# Substitutions in a minibinder against a CN hydrolase domain

A protein surface that mixes greasy side chains, charges and exposed backbone poses a problem of compromise. A binder must cover the nonpolar parts while repaying every polar group that it takes out of water. The surface here belongs to a CN hydrolase domain-containing protein from unclassified Acidobacteriota, and the ligand is a 64-residue minibinder. All structures and outcomes below come from computation, not from measurement.

Target sequence: MAKTGPDMQRVPEFNVGDLASPKAAMSVAISVVLRADEIPADSPDLIVFPEGISWDQIHFAAARHPHAAIVGGVDEGGRIRAALWHAGANRIDYRKIGTDGRTKGSGLLPQAWPVYEFDDRCVGVLLCMDIDFAVFSRAVVERIQSSQHPWKFLCVPANMGSYWFEGSNIGAHLAGMHVIVCNHTNFHQVRCASFVTNTTGSKIHIQENHEPIHVKLPAPV

Starting binder: MKYYLETFKYKDGKRKTKNKELTEEEYKELKKDMEENPDKYPDGLVLLPISDEELLKFIENDDD

Predicted structure:
């Protein structure tokens, strides 16, 4: 093949940027919480809130955990704005697209996919029902999958009364990333978990009844 | 660049998606109306400025 010489086919498993460390294989600590006071003092690397929180919760968490990436769905007067707060700023510009019984959606794509790369990780955000928009949800997932960063996360701040995440538009396309759902629903007496997956799609931590998840993930291969 | 309206709804517990091609004028008018009148529009609806190649890439798995 004229464009791909043998040397290109033999590029090391890590890119040149990966030469920085076998320690790029560090663990990542994740907290999935409903409130900022549930975050452990030993700061996690990634904090995921549900849909329907306040900017005050994001800012409080950021002040106490200045190195964490903080994800959530912020309620701005019945409209949800995604937060991916890191290093003093919201790093994405994404308003929830879908309208449901509690929230007004924009009906419009964000101008850029809500995916942020920093350090050794890529983090994308899909707000609640937006996982079921065929083009938008798949485009976000594809953007995460194409990242060169070894840690890949899809965060889903939610407030769903009932959902089929595995049967969603994206459920068959999540290999290679950790999925983190933080679900806060007013209707869940018998269901709906917050959860964290491994990179093959199995839920390795599941919480019902609004209990936080605190987990340390082992390095990806 | 083309313009589509994606809608979805749940039928028999499954998400069903439709895509309708819009003219550029229809897109601009609908976008403006959505921005000015957000209460007017149903739940599972999004405007897509997208190429045919990208659209087909992302929706084929939904129908299969």
């Amino acid at each position: 093949m004229a464009k791909t010489g043998p040397d290109m086919q033999r590029v090391p498993e890590f890119n040149v940027g990966d030469l920085a460390s076998p320690k790029a294989a560090m663990s990542v600590a994740i907290s999935v919480v409903l409130r900022a006071d549930e975050i452990p003092a030993d700061s996690p690397d990634l904090i995921v809130f549900p849909e329907g929180i306040s900017w005050d919760q994001i800012h409080f968490a950021a002040a106490r955990h200045p190195h964490a990436a903080i994800v959530g769905g912020v309620d701005e007067g019945g409209r949800i704005r995604a937060a991916l707060w890191h290093a003093g700023a919201n790093r994405i510009d994404y308003r929830k697209i879908g309208t449901d019984g509690r929230t007004k959606g924009s009906g419009l794509l964000p101008q850029a996919w809500p995916v942020y790369e920093f350090d050794d990780r890529c983090v994308g955000v899909l707000l609640c029902m937006d996982i079921d928009f065929a083009v938008f949800s798949r485009a976000v997932v594809e953007r995460i999958q194409s990242s060169q960063h070894p840690w890949k996360f899809l965060c889903v701040p939610a407030n769903m009364g009932s959902y089929w995440f595995e049967g969603s538009n994206i459920g068959a396309h999540l290999a290679g990333m950790h999925v983190i759902v933080c679900n806060h629903t007013n209707f869940h007496q018998v269901r709906c978990a917050s959860f964290v997956t491994n990179t093959t799609g199995s839920k390795i931590h599941i919480q019902e009844n609004h209990e936080p998840i605190h987990v340390k993930l082992p390095a990806p291969v | 660049m083309k313009y589509y309206l994606e809608t979805f709804k749940y039928k028999d517990g499954k998400r069903k998606t439709k895509n309708k091609e819009l003219t550029e004028e229809e897109y601009k008018e609908l976008k403006k109306d959505m921005e000015e009148n957000p209460d007017k529009y149903p739940d599972g609806l999004v405007l897509l400025p997208i190429s045919d190649e990208e659209l087909l890439k992302f929706i084929e798995n939904d129908d299969d």

In the starting model, the binder's third strand pairs with the backbone of target Gly107, beside Leu108 and Leu109. Its first two strands meet the target around Asp132 and Phe133, and its second helix lies against the target helix bearing Val135, Arg138 and Glu142. Each candidate is made from the best design so far and compared with it.

## R15F

With R15F, predicted binding drops sharply. Binder Arg15, on the second strand, forms a salt bridge with target Asp132 and a hydrogen bond with Asn169. Phenylalanine can do neither, which probably explains the loss, although the candidate has no reliable pose to inspect. Arginine stays.

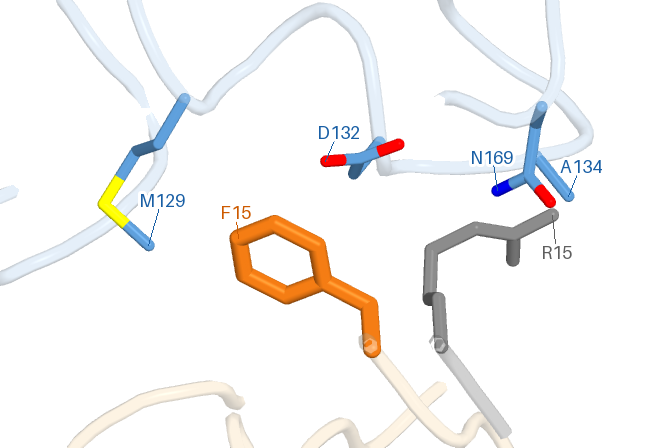
R15F near target Asp132 and Asn169, with the old side chain in gray, the new one in orange and target residues in blue. Each close-up shows one of several predicted models, with close polar atoms joined by dashes; only those that persist from model to model count as bonds in the text.

## R15E, V46F and N61E

The predicted affinity with R15E, V46F and N61E marks a steep decline, and no dependable complex emerges. Binder Glu15 would confront target Asp132 with a like charge. Val46, on the binder's third strand, nestles among target Ile97, Gly107, Leu108, Leu109 and Phe133, where a ring may not fit. N61E replaces the binder's hydrogen-bond partner for target His173. These liabilities cannot be separated, and all three substitutions are dropped.

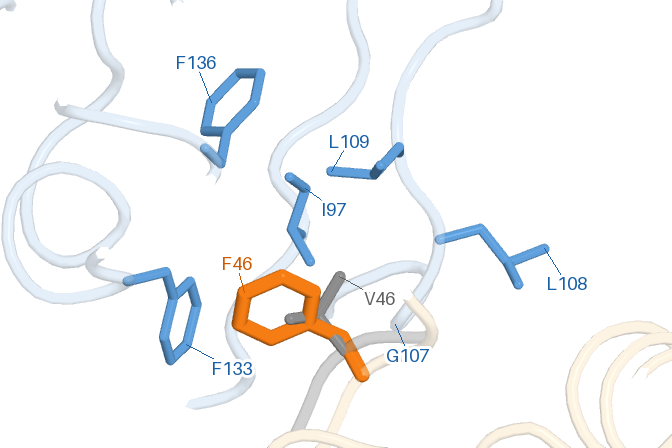
V46F among target Ile97, Gly107, Leu108, Leu109, Phe133 and Phe136.

## E6D

Relative to the best design so far, still the starting binder, E6D is expected to bind far worse. Binder Glu6 reaches from the first strand to hydrogen-bond with the backbone of target Ala134 and Val135. These residues begin a helix, where free amide NH groups welcome a carboxylate. Aspartate keeps the charge but is one methylene shorter. Its pose is unresolved, so insufficient reach is only an inference.

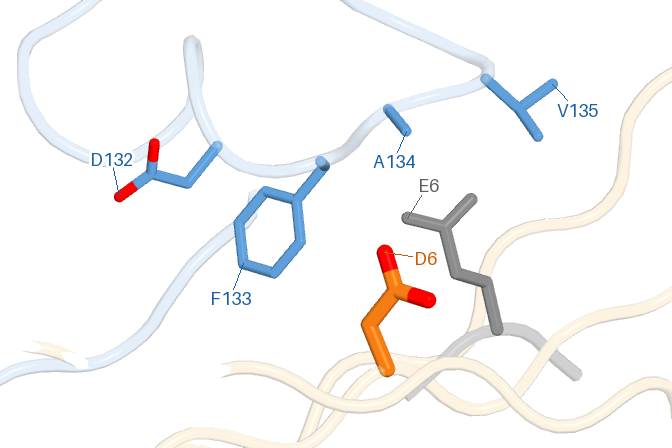
E6D beside target Asp132, Phe133, Ala134 and Val135.

## F8H

The computed consequence of F8H is weakened binding. Binder Phe8, on the first strand, rests on target Met129, Asp132 and Phe133, whereas histidine keeps only Phe133. The binder shifts, gaining contacts with target Arg79 and Leu108 but losing the hydrogen bond from its Glu6 to target Ala134. A polar ring seems a poor match for this largely greasy spot, and Phe8 remains.

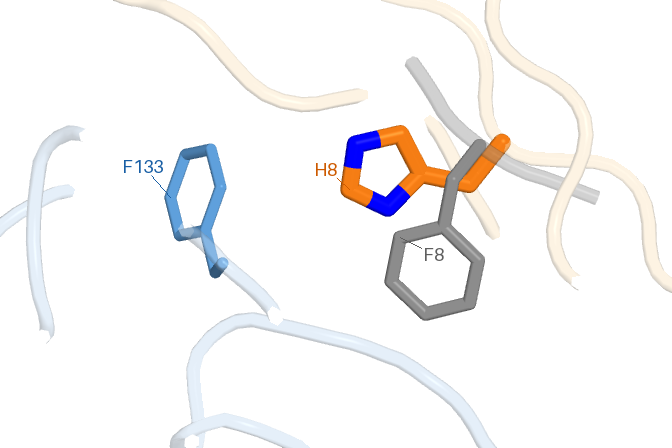
F8H near target Phe133, with the old binder laid onto the new pose.

## E6K

E6K in the binder is predicted to weaken binding greatly, leaving no credible pose. Lysine has ample length, but it is positive and cannot accept hydrogen bonds from the backbone of target Ala134 and Val135. Taken with E6D, this suggests that the site needs both reach and an acceptor.

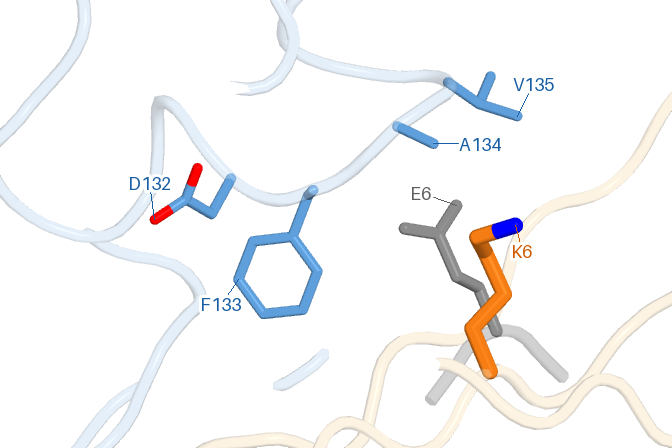
E6K beside target Asp132 to Val135, with the variant laid onto the earlier design's pose.

## T17D

What happens to modelled binding with T17D is that it falls steeply. Binder Thr17, on the second strand, only grazes target Ala134, and the candidate cannot be placed with confidence, so contacts do not explain the result. An added carboxylate may be repelled by target Asp132 or binder Glu6. Threonine stays.

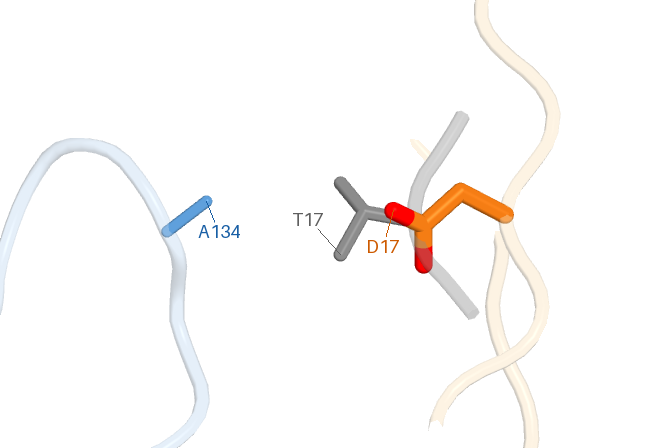
T17D near target Ala134, with the variant laid onto the earlier design's pose.

## F58Y

Predicted affinity with F58Y shows an improvement over the best design so far. Binder Phe58, in the second helix, lies against target Val135, Arg138, Ala139 and Glu142. Tyrosine preserves that packing and adds a hydrogen bond to Glu142. The likely benefit is a hydroxyl placed where a nonpolar patch ends in a carboxylate. Tyr58 is carried forward.

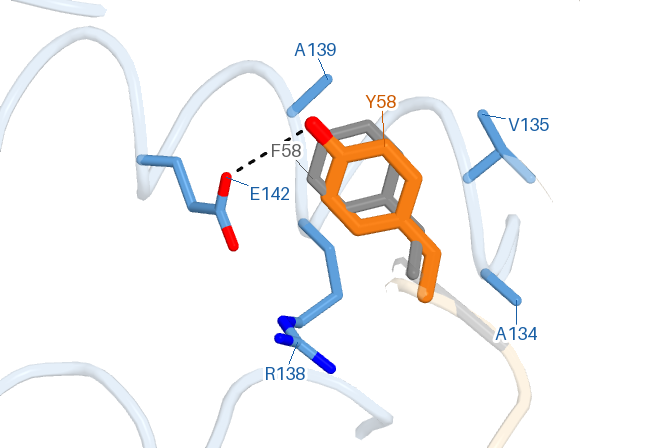
F58Y against target Ala134, Val135, Arg138, Ala139 and Glu142.

## F8L, N19Y and D43G

Relative to the Tyr58 design, the candidate with F8L, N19Y and D43G probably binds better, by prediction. Binder Leu8 gives up target Met129 but keeps Asp132 and Phe133, so this position apparently need not be aromatic. Binder Tyr19, on the second strand, brushes target Ala134 and Val135, where asparagine had no steady contact.

In a binder loop, Gly43 only skims target Thr99, with which aspartate packed and shared a backbone hydrogen bond. Binder Lys31 also leaves target Leu108. These contacts do not account for the gain, and no single substitution can be credited. All three are kept.

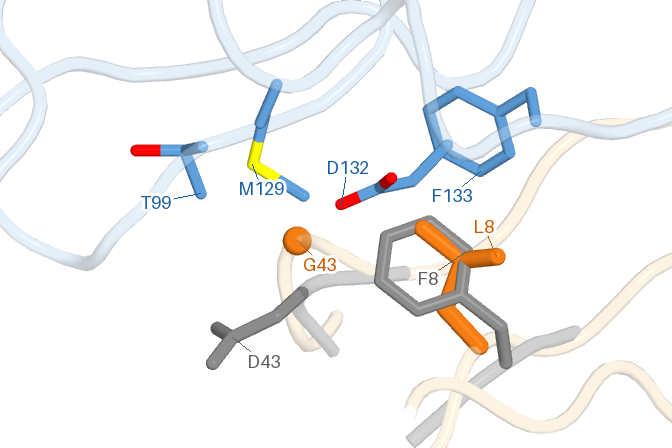
F8L and D43G with target Thr99, Met129, Asp132 and Phe133.

## E6S, L8F and Y58P

The expected consequence of E6S, L8F and Y58P is severely weakened binding, with no trustworthy pose. Binder Ser6 is probably too short to reach the backbone of target Ala134. Pro58 removes the ring and hydroxyl that engage target Glu142, and may distort the binder's helix. Phe8 was accommodated earlier and is the least suspect, but none of the three is retained.

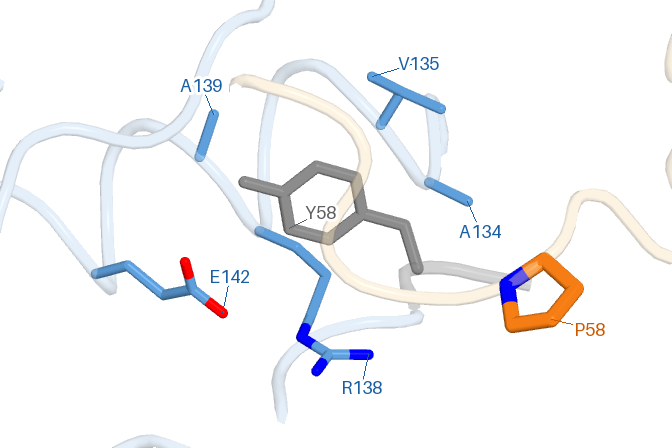
Y58P near target Val135, Arg138 and Glu142, with the variant laid onto the earlier design's pose.

## M34L, I59A and E60D

Together, M34L, I59A and E60D in the binder strengthen computed binding. Leu34, in the binder's first helix, packs against target Gly107, which methionine only brushed. In the binder's tail, previously uninvolved positions now engage: the Ala59 backbone hydrogen-bonds to target Arg138, while Asp60 forms a salt bridge with that arginine and touches Ala134.

Binder Tyr19 settles onto target Val135 as binder Ile50 leaves it. Smaller side chains may let the tail approach Arg138, though the gain belongs to the group. All three are carried forward.

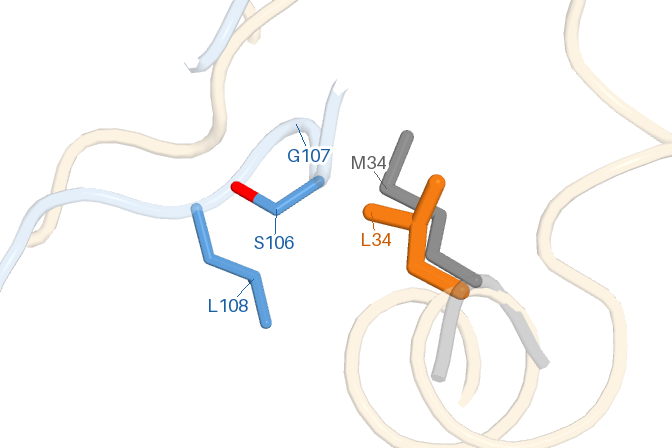
M34L beside target Ser106, Gly107 and Leu108.

## Y10R, P38G and E54D

With Y10R, P38G and E54D, predicted binding stays about level. Binder Arg10 loses the tyrosine's hydrogen bond to target Asp132 and, despite its charge, finds no steady partner. Binder Gly38 loses proline's packing on target Arg79, and position 54 remains out of contact. The salt bridge from binder Asp39 to target Lys104 also disappears. These interactions may be individually modest, or their loss may be offset. The substitutions are not adopted.

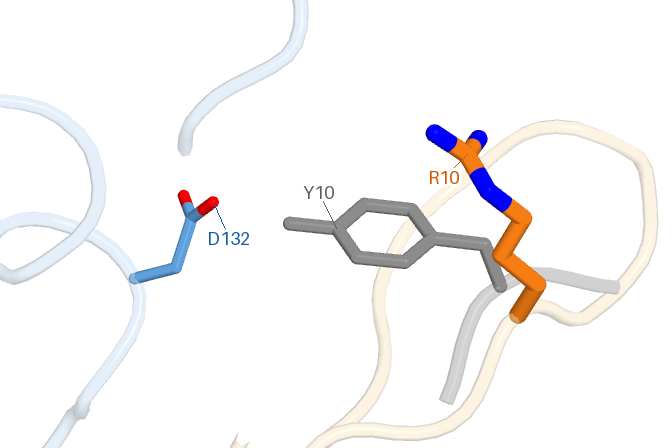
Y10R near target Asp132.

## T17S

Modelled affinity with T17S shows no real departure from the best design so far. Binder Thr17 now lightly touches target Asp132, and serine grazes Asp132, Ala134 and Asn169. Binder Arg15 gains a hydrogen bond to the Asp132 backbone, while binder Asp39 loses its salt bridge with target Lys104. The position seems to accept either small neutral alcohol, in contrast to aspartate. Thr17 remains.

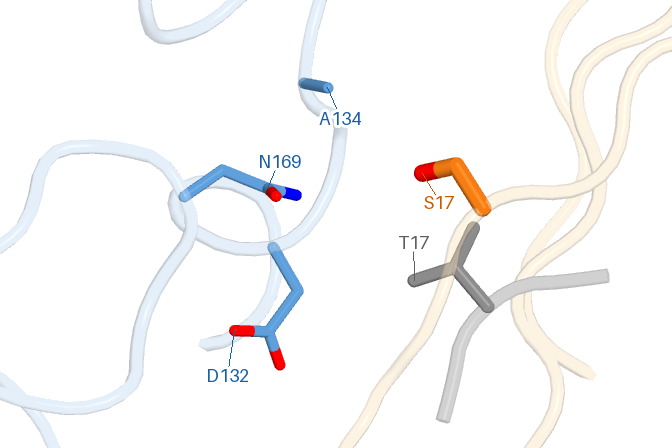
T17S near target Asp132, Ala134 and Asn169.

## E6K, L48F and A59G

Relative to the best design so far, E6K with L48F and A59G is predicted to bind far worse, and its placement is uncertain. Binder Leu48 fits against target Leu109 and Val135, where phenylalanine might crowd. Gly59 could loosen the binder backbone that meets target Arg138. Since E6K alone was very damaging earlier, the other two cannot be judged. All are discarded.

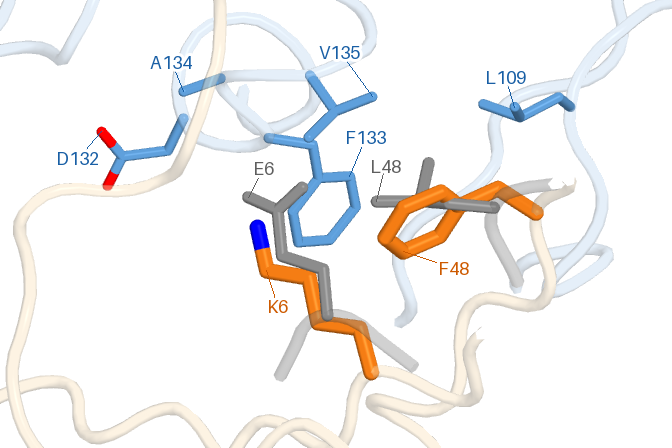
E6K and L48F near target Leu109 and Asp132 to Val135, shown in close-up.

## E6R, L8M and A59I

The predicted consequence of E6R, L8M and A59I is much weaker binding. Binder Arg6 still touches target Phe133 but lacks the hydrogen bond to the Ala134 backbone, and neither Met8 nor Ile59 holds a steady contact. The binder shifts, parting its Tyr10 from target Asp132 and its Tyr19 from Val135. A new backbone hydrogen bond from binder Tyr41 to target Lys104 evidently does not compensate, and the set is rejected.

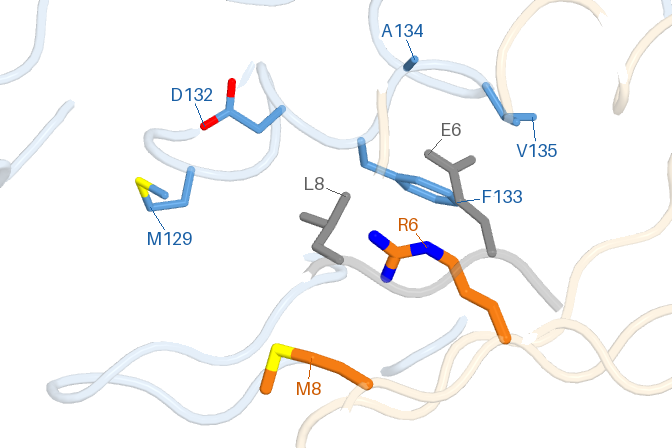
E6R and L8M with target Met129 and Asp132 to Val135.

## E6R

By itself, E6R in the binder greatly weakens modelled binding. Again arginine keeps target Phe133 but loses the Ala134 hydrogen bond. The pose moves, with binder Pro38 and Tyr41 bonding through backbone to target Lys104, while binder Leu8 and Tyr10 lose their hold around target Asp132. Glu6 thus appears to position its whole strand, and it is retained.

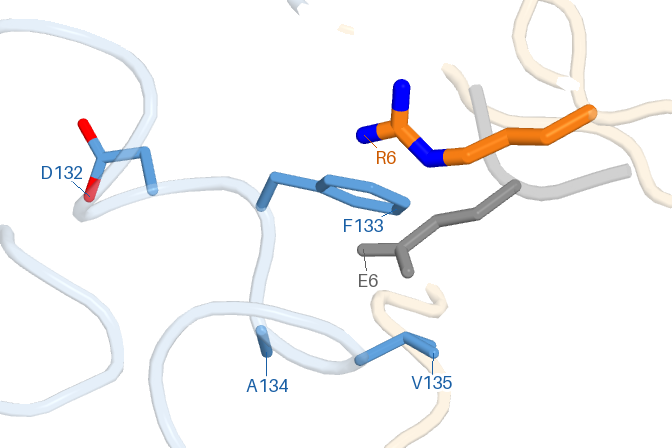
E6R beside target Asp132, Phe133, Ala134 and Val135.

## E6D, L45I and L47M

With E6D, L45I and L47M, computed binding goes down sharply. On the binder's third strand, Ile45 skims target Ile97, Gly107 and Phe133 as leucine did, and Met47 preserves the backbone pairing with Gly107 and the packing on Leu108. Binder Asp6, however, only grazes target Phe133 and Ala134 and makes no hydrogen bond. Given the earlier E6D result, the shortened side chain is the likeliest cause. None is kept.

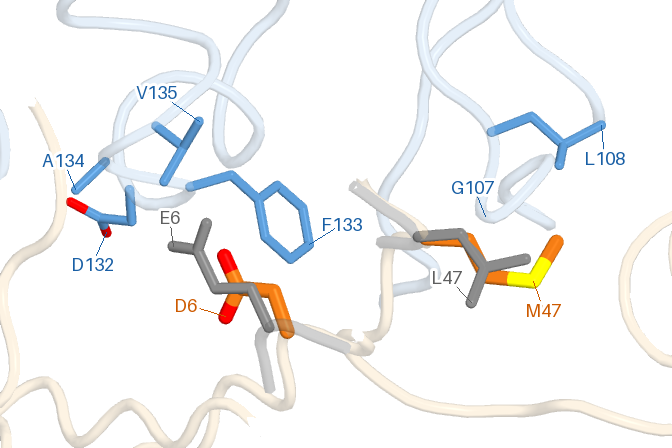
L47M and E6D with target Gly107, Leu108 and Asp132 to Val135.

## What the target asks of a binder

The best design overall carries F8L, N19Y, M34L, D43G, F58Y, I59A and E60D. Its interface is modelled with confidence, and it is predicted to bind far better than the starting binder.

Final binder: MKYYLETLKYKDGKRKTKYKELTEEEYKELKKDLEENPDKYPGGLVLLPISDEELLKYADNDDD

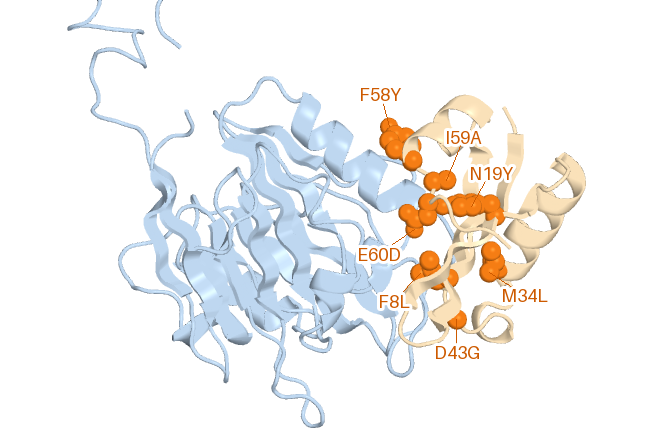
The whole final complex, with the target in pale blue, the binder in pale orange and side chains that differ from the start as orange spheres.

The predictions most firmly favor glutamate at binder position 6, long enough to accept a hydrogen bond from the backbone of target Ala134. They also favor arginine at 15, paired with target Asp132, and leucine or phenylalanine at 8, against target Phe133. Tyrosine at 58 both covers target Val135 and bonds to Glu142.

Binder Val46, Leu47 and Leu48 supply aliphatic packing and backbone pairing along target Gly107 to Leu109, though none was varied alone. Binder Tyr19, Leu34, Gly43 and the Ala59–Asp60 tail at target Arg138 are supported only as parts of groups.

The predictions argue against shortening binder position 6 or making it positive, giving up the positive charge at 15, placing histidine at 8, and introducing aspartate at 17, where a small neutral side chain suits.